The target is a BLUF domain-containing protein from Flavobacteriaceae.

Target sequence: MIFQLTYRSKAVETINSKDLDNILQTARAVNSSLNITGCLVFFNNLFFQLLEGDQNSVTSLFSAIKTDHRHTNVELLVQEPTEDRLFPNWGMAYYPVNDKEVGKPEFEQFKRNLILLSDFSEAKTITEIRFWNEVKKKVLGF

Starting nanobody, numbered sequentially along the chain: QVQLQESGGGLVQAGGSLRLSCAASGNPDLFIYMGWYRQAPGKEREFVAAIFYNGIIAYADSVKGRFTISRDNAKNTVYLQMNSLKPEDTAVYYCASNLGQYWGQGTQVTVSS

Computed backbone of the complex, before any changes:
Amino acid sequence: MIFQLTYRSKAVETINSKDLDNILQTARAVNSSLNITGCLVFFNNLFFQLLEGDQNSVTSLFSAIKTDHRHTNVELLVQEPTEDRLFPNWGMAYYPVNDKEVGKPEFEQFKRNLILLSDFSEAKTITEIRFWNEVKKKVLGF
Amino acid sequence: QVQLQESGGGLVQAGGSLRLSCAASGNPDLFIYMGWYRQAPGKEREFVAAIFYNGIIAYADSVKGRFTISRDNAKNTVYLQMNSLKPEDTAVYYCASNLGQYWGQGTQVTVSS
Repeated sequence: MIFQLTYRSKAVETINSKDLDNILQTARAVNSSLNITGCLVFFNNLFFQLLEGDQNSVTSLFSAIKTDHRHTNVELLVQEPTEDRLFPNWGMAYYPVNDKEVGKPEFEQFKRNLILLSDFSEAKTITEIRFWNEVKKKVLGF
Repeated sequence: QVQLQESGGGLVQAGGSLRLSCAASGNPDLFIYMGWYRQAPGKEREFVAAIFYNGIIAYADSVKGRFTISRDNAKNTVYLQMNSLKPEDTAVYYCASNLGQYWGQGTQVTVSS
């Protein structure tokens, strides 16, 4: 039995690429050790994450995430048990975008890649569908 | 203000043991989990072990069975018992709180052959 949750949050105004690299490396290492998988999307100072794994491990990790001062307004959107993982191999998708870079080809490629990933994922649970809907709404403008 | 102070590093022969300590002070919400990372010369910093305040523990594969992490919540202190040390364990060991928000200054562990 896999436990899933999805949340969104707002990064602090002072967040920088070193903070993001630190978050990614720490999350990858700890999550791998606890057999937690998921996807983290960062765009325009917003974090969106889906976490999946053992319920005690996922819940404990989320408690630490809620107190992380590198973001605020942490909002748990959905949580539920499921039979299968959406991201059996860790998915990390982020683009540390300065607002002044809107319109650049690499930024448009990032958006296209997110659309393709969401379209080809086989999201089935309320948690998985909500995660992609939040990403589409806040990142892609839908 | 969060402060993390490591101690217990040193020089030890292969097969030996060391116990590292990390004393933490500051906002207790920032110690929901605490962990150890290490960095050898010329290598990236790598995860070693972490412990949540509720007792959930994670280990890197390279240290499972040899290292034991524990915590004393009353003292806000985390311990890393390192047994069966190998030269590959030589590194600066860093204590970190909550997903790497805060780091200690590090303590050197040197394992001689």

All structures and binding effects described here were computed, not measured.

The first mutant carried F52->L in the binder's CDR2, and it was expected to be a weaker binder than the starting design. F52 had rested against L34, S60 and L61 on the target's helices. The mutant could not be placed reliably, so its contacts were unknown. Leucine is also hydrophobic, but it may have lacked the reach and flat face of the ring.

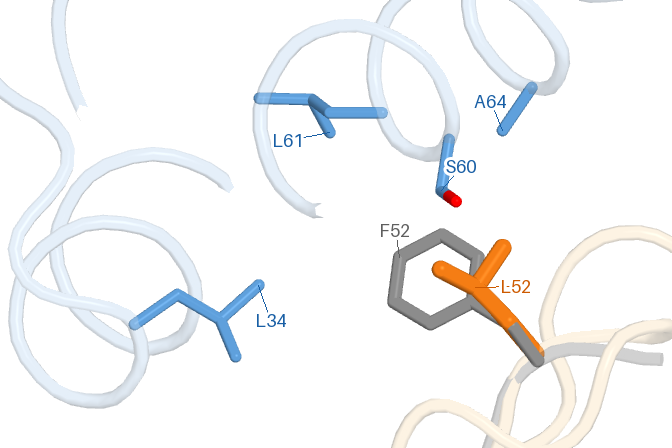
F52->L overlaid on the earlier pose near target L34, S60, L61 and A64, with the old side chain gray, the new one orange and target residues blue. Throughout, dashed lines are the polar contacts of just the one model drawn; the discussion ignores those that don't recur across predictions.

L99->K and Y102->M, both in CDR3, gave a predicted loss. L99 had packed against target T26, L61 and I65 while its backbone hydrogen-bonded to R70, and Y102 had hydrogen-bonded to target H69. No dependable pose emerged. A charge in a largely nonpolar patch could have been costly, as could losing the tyrosine.

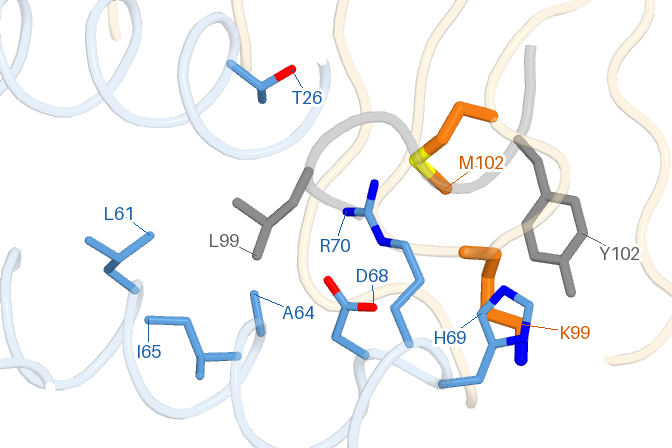
L99->K and Y102->M overlaid on the earlier pose, with target T26, L61, I65, H69 and R70.

With L30->R in CDR1 added to F52->L, the modelled interaction got weaker. Binder L30 had only grazed target T67, and the mutant's placement was uncertain. Because F52->L was already unfavorable alone, this said little about arginine.

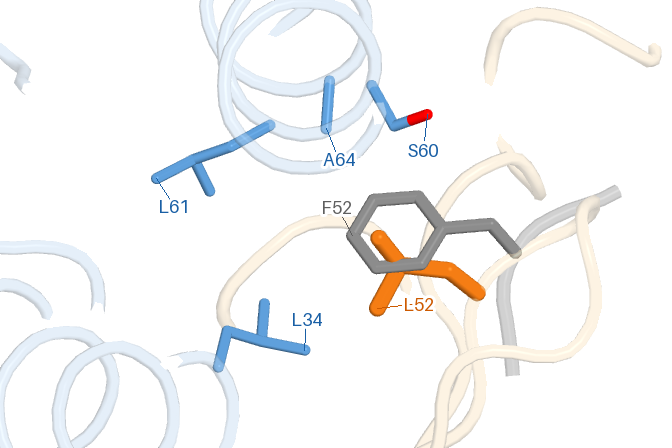
F52->L beside target L34, S60, L61 and A64.

I32->Y in CDR1 made the modelled interface deteriorate. The isoleucine had lain against target S63 and A64, and the tyrosine version had no convincing pose. A large ring may not have fitted so close to the helix.

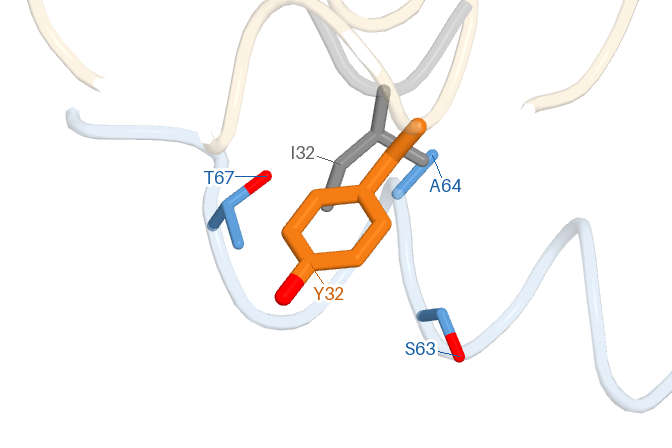
I32->Y beside target S63, A64 and T67.

The CDR3 pair L99->Q and Q101->R was expected to be a weaker binder. Q101 had packed on target D68 and H69 and hydrogen-bonded to H69; the new contacts could not be established. Glutamine put a polar group into the patch L99 had filled, while arginine brought positive charge near target R70. Either could have mattered.

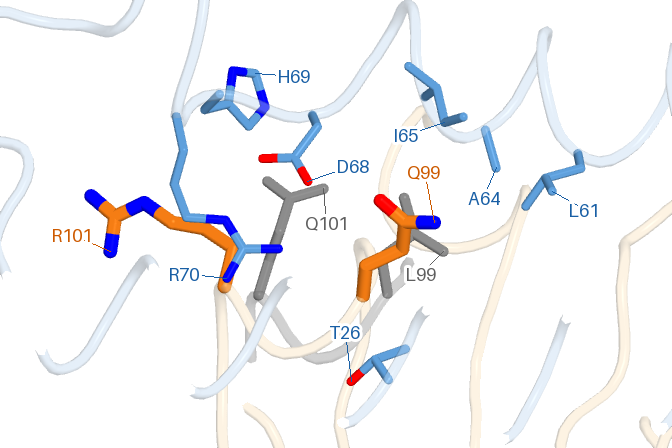
L99->Q and Q101->R with target T26, L61, I65, D68, H69 and R70.

Combining L99->N with Y102->L produced a predicted loss, again without a trustworthy pose. Leucine could not reproduce the tyrosine's hydrogen bond to target H69. Every polar replacement of L99 had fared poorly, suggesting a need for hydrophobic contact with target L61 and I65, although none was tested alone.

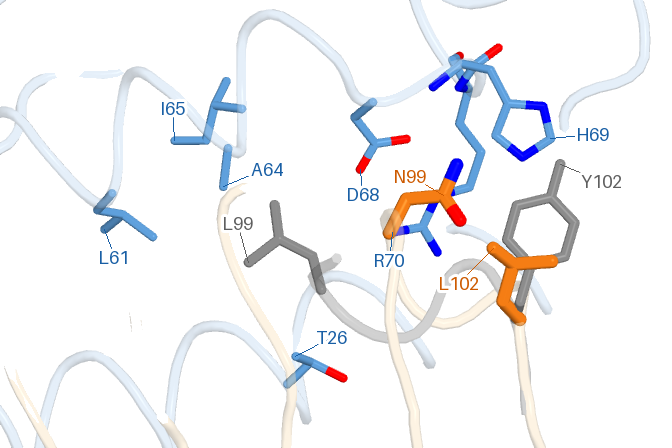
L99->N and Y102->L overlaid on the earlier pose, with target T26, L61, I65, H69 and R70.

I32->N in CDR1 together with I56->V in CDR2 brought a large predicted gain, and this mutant became the running best. N32 only brushed target S63 and A64, where isoleucine had packed. Binder V56, although smaller than isoleucine, kept the contact with target N56 and added L34 and S60. Binder N98 also gained a hydrogen bond to the backbone of target T67. The nanobody may have settled more snugly against the helices, but neither mutation could be credited separately.

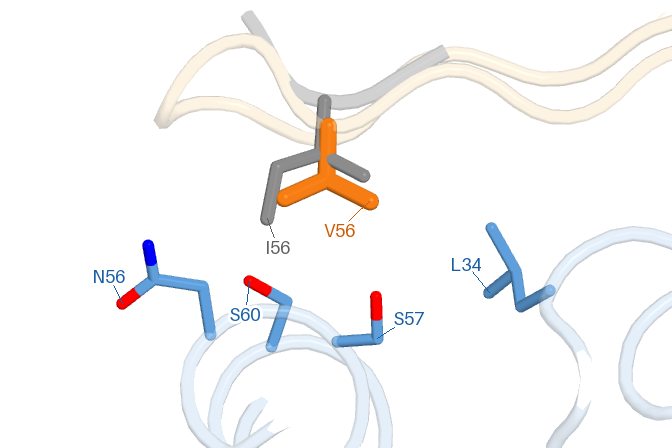
I56->V among target L34, N56, S57 and S60.

After Q101->T in CDR3, the modelled interface improved, and the threonine joined the running best. Glutamine had packed on target H69 and R70 and hydrogen-bonded to the H69 backbone. Threonine lost that bond but kept the packing, and binder Y102 now packed on H69. The shorter side chain perhaps let CDR3 fit this target loop better.

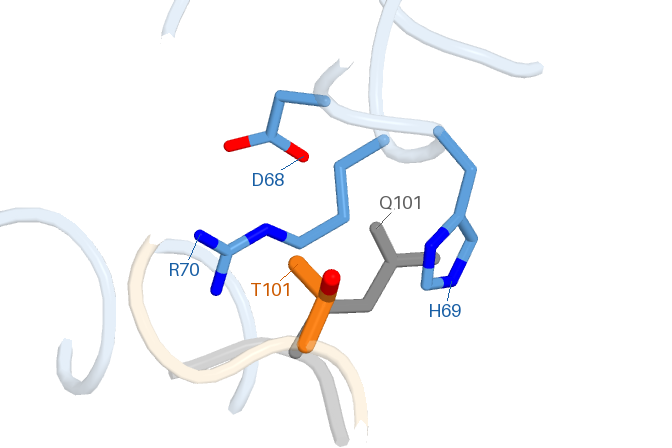
Q101->T beside target D68, H69 and R70.

F52->A and N54->A in CDR2 made the modelled interaction much weaker. In the running best, F52 had packed on target S60 and L61, and N54 had hydrogen-bonded to target N56 and S60. The mutant had no reliable pose. Alanine offers neither a ring nor a polar side chain, so both kinds of contact were probably lost.

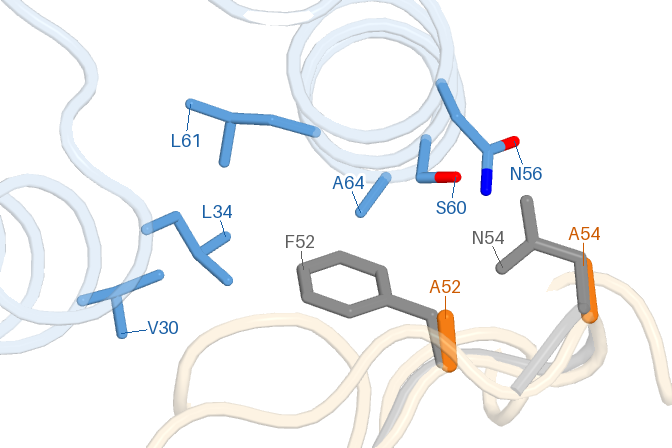
F52->A and N54->A overlaid on the earlier pose, with target N56, S60 and L61.

On its own, L99->F in CDR3 led to a large predicted loss. Leucine had packed on target A64 and I65, with its backbone bonded to R70. The mutant could not be positioned with confidence, so contacts offered no explanation, though the larger ring may have been hard to accommodate in this background.

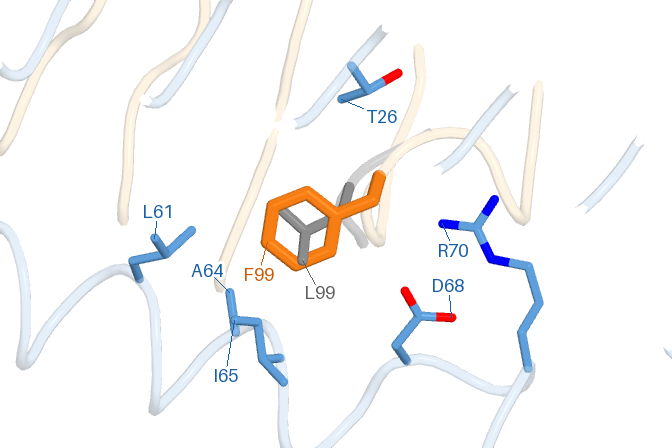
L99->F with target T26, L61, A64, I65 and R70.

N54->S combined with L99->F was expected to be a stronger binder, and both mutations entered the running best. S54 kept the hydrogen bond to target S60 but not the one to N56. F99 packed on target T26 and L61 as well as A64 and I65, and its backbone bonded to T26 instead of R70. Binder D29 gained packing and a backbone hydrogen bond at target T67, and binder N32 packed on A64. Meanwhile, binder Y37 lost its hydrogen bond to target T26, and N98 lost its bonds to T67.

Serine at 54 was the only difference from the previous mutant, so the effect of phenylalanine depended on a residue in another loop. The smaller side chain plausibly allowed a shift that seated the ring.

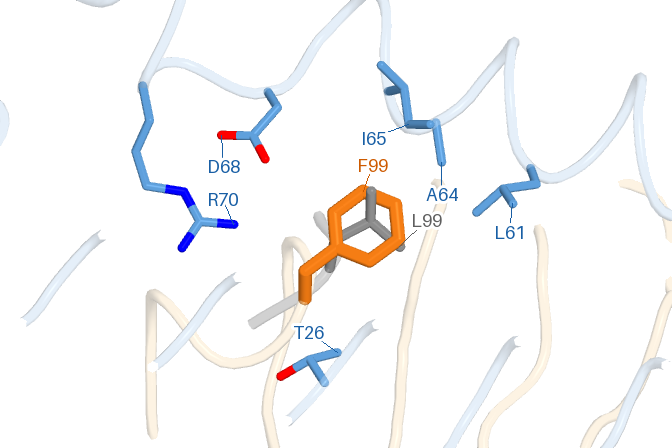
L99->F amid target T26, L61, A64, I65 and R70.

With N98->L in CDR3, the modelled interface deteriorated sharply. N98 had packed on target D68 and hydrogen-bonded to it, whereas leucine made only glancing contact with target T26, V30 and A64. The F99 backbone gained a bond to target R70, but binder D29 lost its bond to T67, L30 left H69, and V56 left S57. A hydrophobic residue seemed ill suited to the acidic loop and may have disturbed the wider fit.

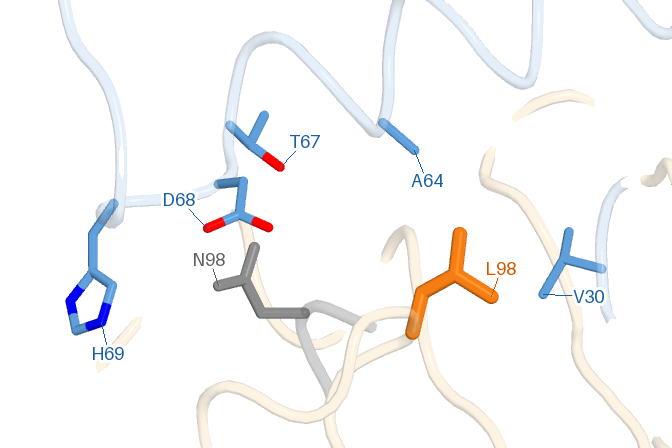
N98->L with target V30, A64, T67, D68 and H69.

Y59->W in CDR2 with N98->S left predicted binding about the same, and neither was kept. W59 preserved the hydrogen bond to target S33, which used the binder's backbone. S98 only skimmed target D68 and R70. Framework R45 gained a backbone bond to target Q25, and V56 lost contact with target S57. The side-chain bond to D68 thus looked dispensable here, with a small polar residue apparently tolerated better than leucine.

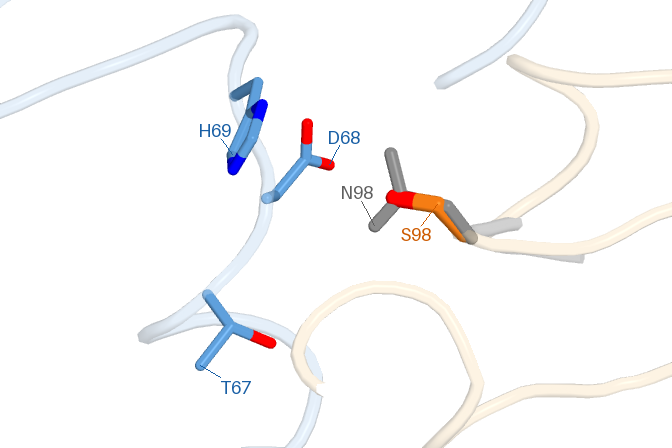
N98->S near target T67, D68 and H69.

For N32->K and F52->Y, the prediction was a large loss. N32 had packed on target A64, and F52 on target V30, S60, L61 and A64. No credible pose was found. The long, charged lysine may have crowded the helix, or the tyrosine hydroxyl may have been buried without a partner.

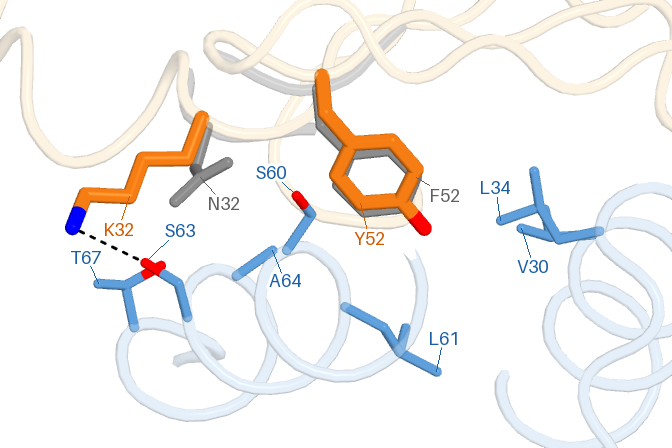
F52->Y and N32->K with target V30, S60, L61, S63 and A64.

Pairing Y59->W with T101->Q made little difference to the modelled interaction, so the running best stood. W59 again kept the backbone bond to target S33, and V56 again lost target S57. T101 had by now only lightly touched target N22 and R70, whereas glutamine packed on R70. Threonine's earlier advantage may have depended on the previous arrangement of CDR3.

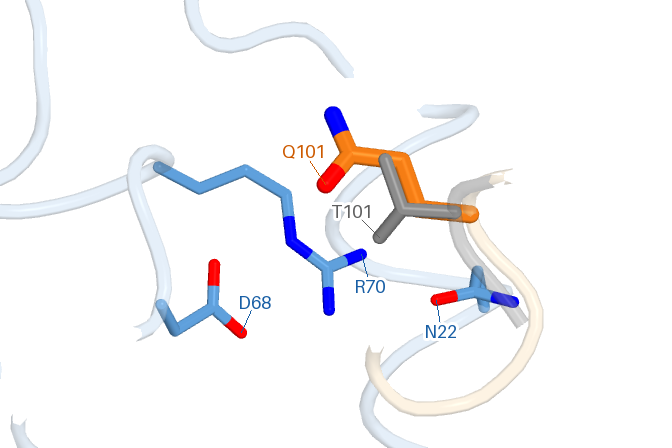
T101->Q near target N22, D68 and R70.

S54->N plus Y59->Q in CDR2 was expected to be a much weaker binder. N54 still hydrogen-bonded to target S60, and the Q59 backbone to S33, but V56 lost its packing on target L34 and S57. This mutant restored the N54 and F99 combination that had fared badly before, although removing the ring at 59 could also have contributed.

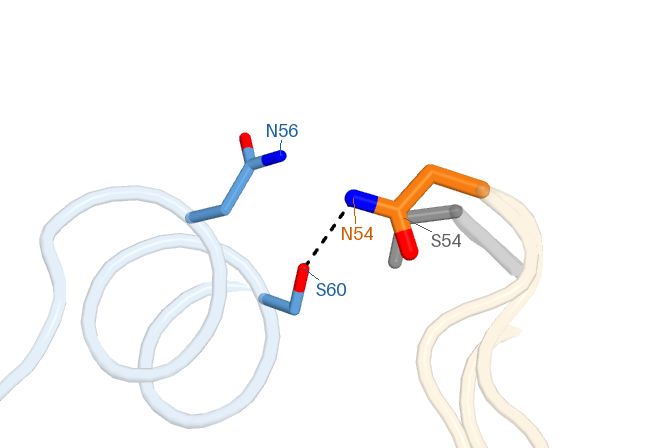
S54->N beside target N56 and S60.

The overall best design carried I32->N, N54->S, I56->V, L99->F and Q101->T. It was expected to be a much stronger binder than the starting nanobody, and its interface was predicted with confidence.

Its sequence: QVQLQESGGGLVQAGGSLRLSCAASGNPDLFNYMGWYRQAPGKEREFVAAIFYSGVIAYADSVKGRFTISRDNAKNTVYLQMNSLKPEDTAVYYCASNFGTYWGQGTQVTVSS

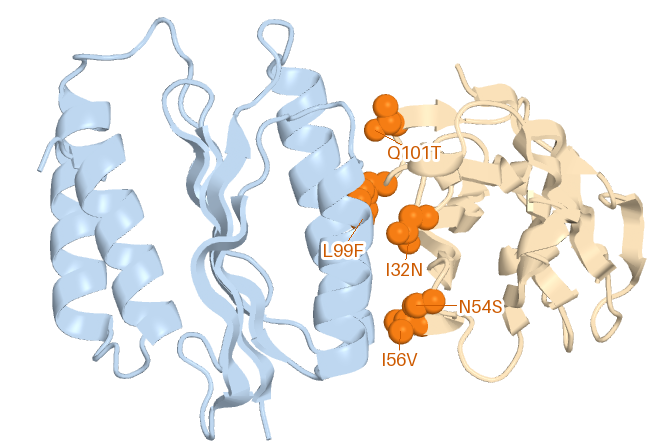
The whole final complex, with the target pale blue, the binder pale orange and side chains that differ from the start as orange spheres.

For this target, the predictions favor hydrophobic packing on the helices, bordered by compact residues. Binder F52 covered target V30, S60, L61 and A64, and F99 covered T26, L61, A64 and I65. Phenylalanine at 99 was favored only alongside serine at 54, which hydrogen-bonded to target S60. Valine suited binder position 56, against target L34, S57 and S60, and asparagine suited position 32, against A64, though they were introduced together. Binder Y33, F47 and A58 added packing around target A29, V30 and L34 but were never varied.

Toward the target's D68 to R70 loop, the predictions favor a small polar residue at binder position 98 and accept threonine or glutamine at 101. Binder positions 29, 59, 99 and 100 supplied backbone hydrogen bonds, and either tyrosine or tryptophan served at 59. They argue against leucine at 52 or 98, tyrosine at 32, and asparagine at 54 combined with F99. On weaker evidence from paired mutations, they also discourage other replacements of F52, lysine at 32, and polar or charged side chains at 99.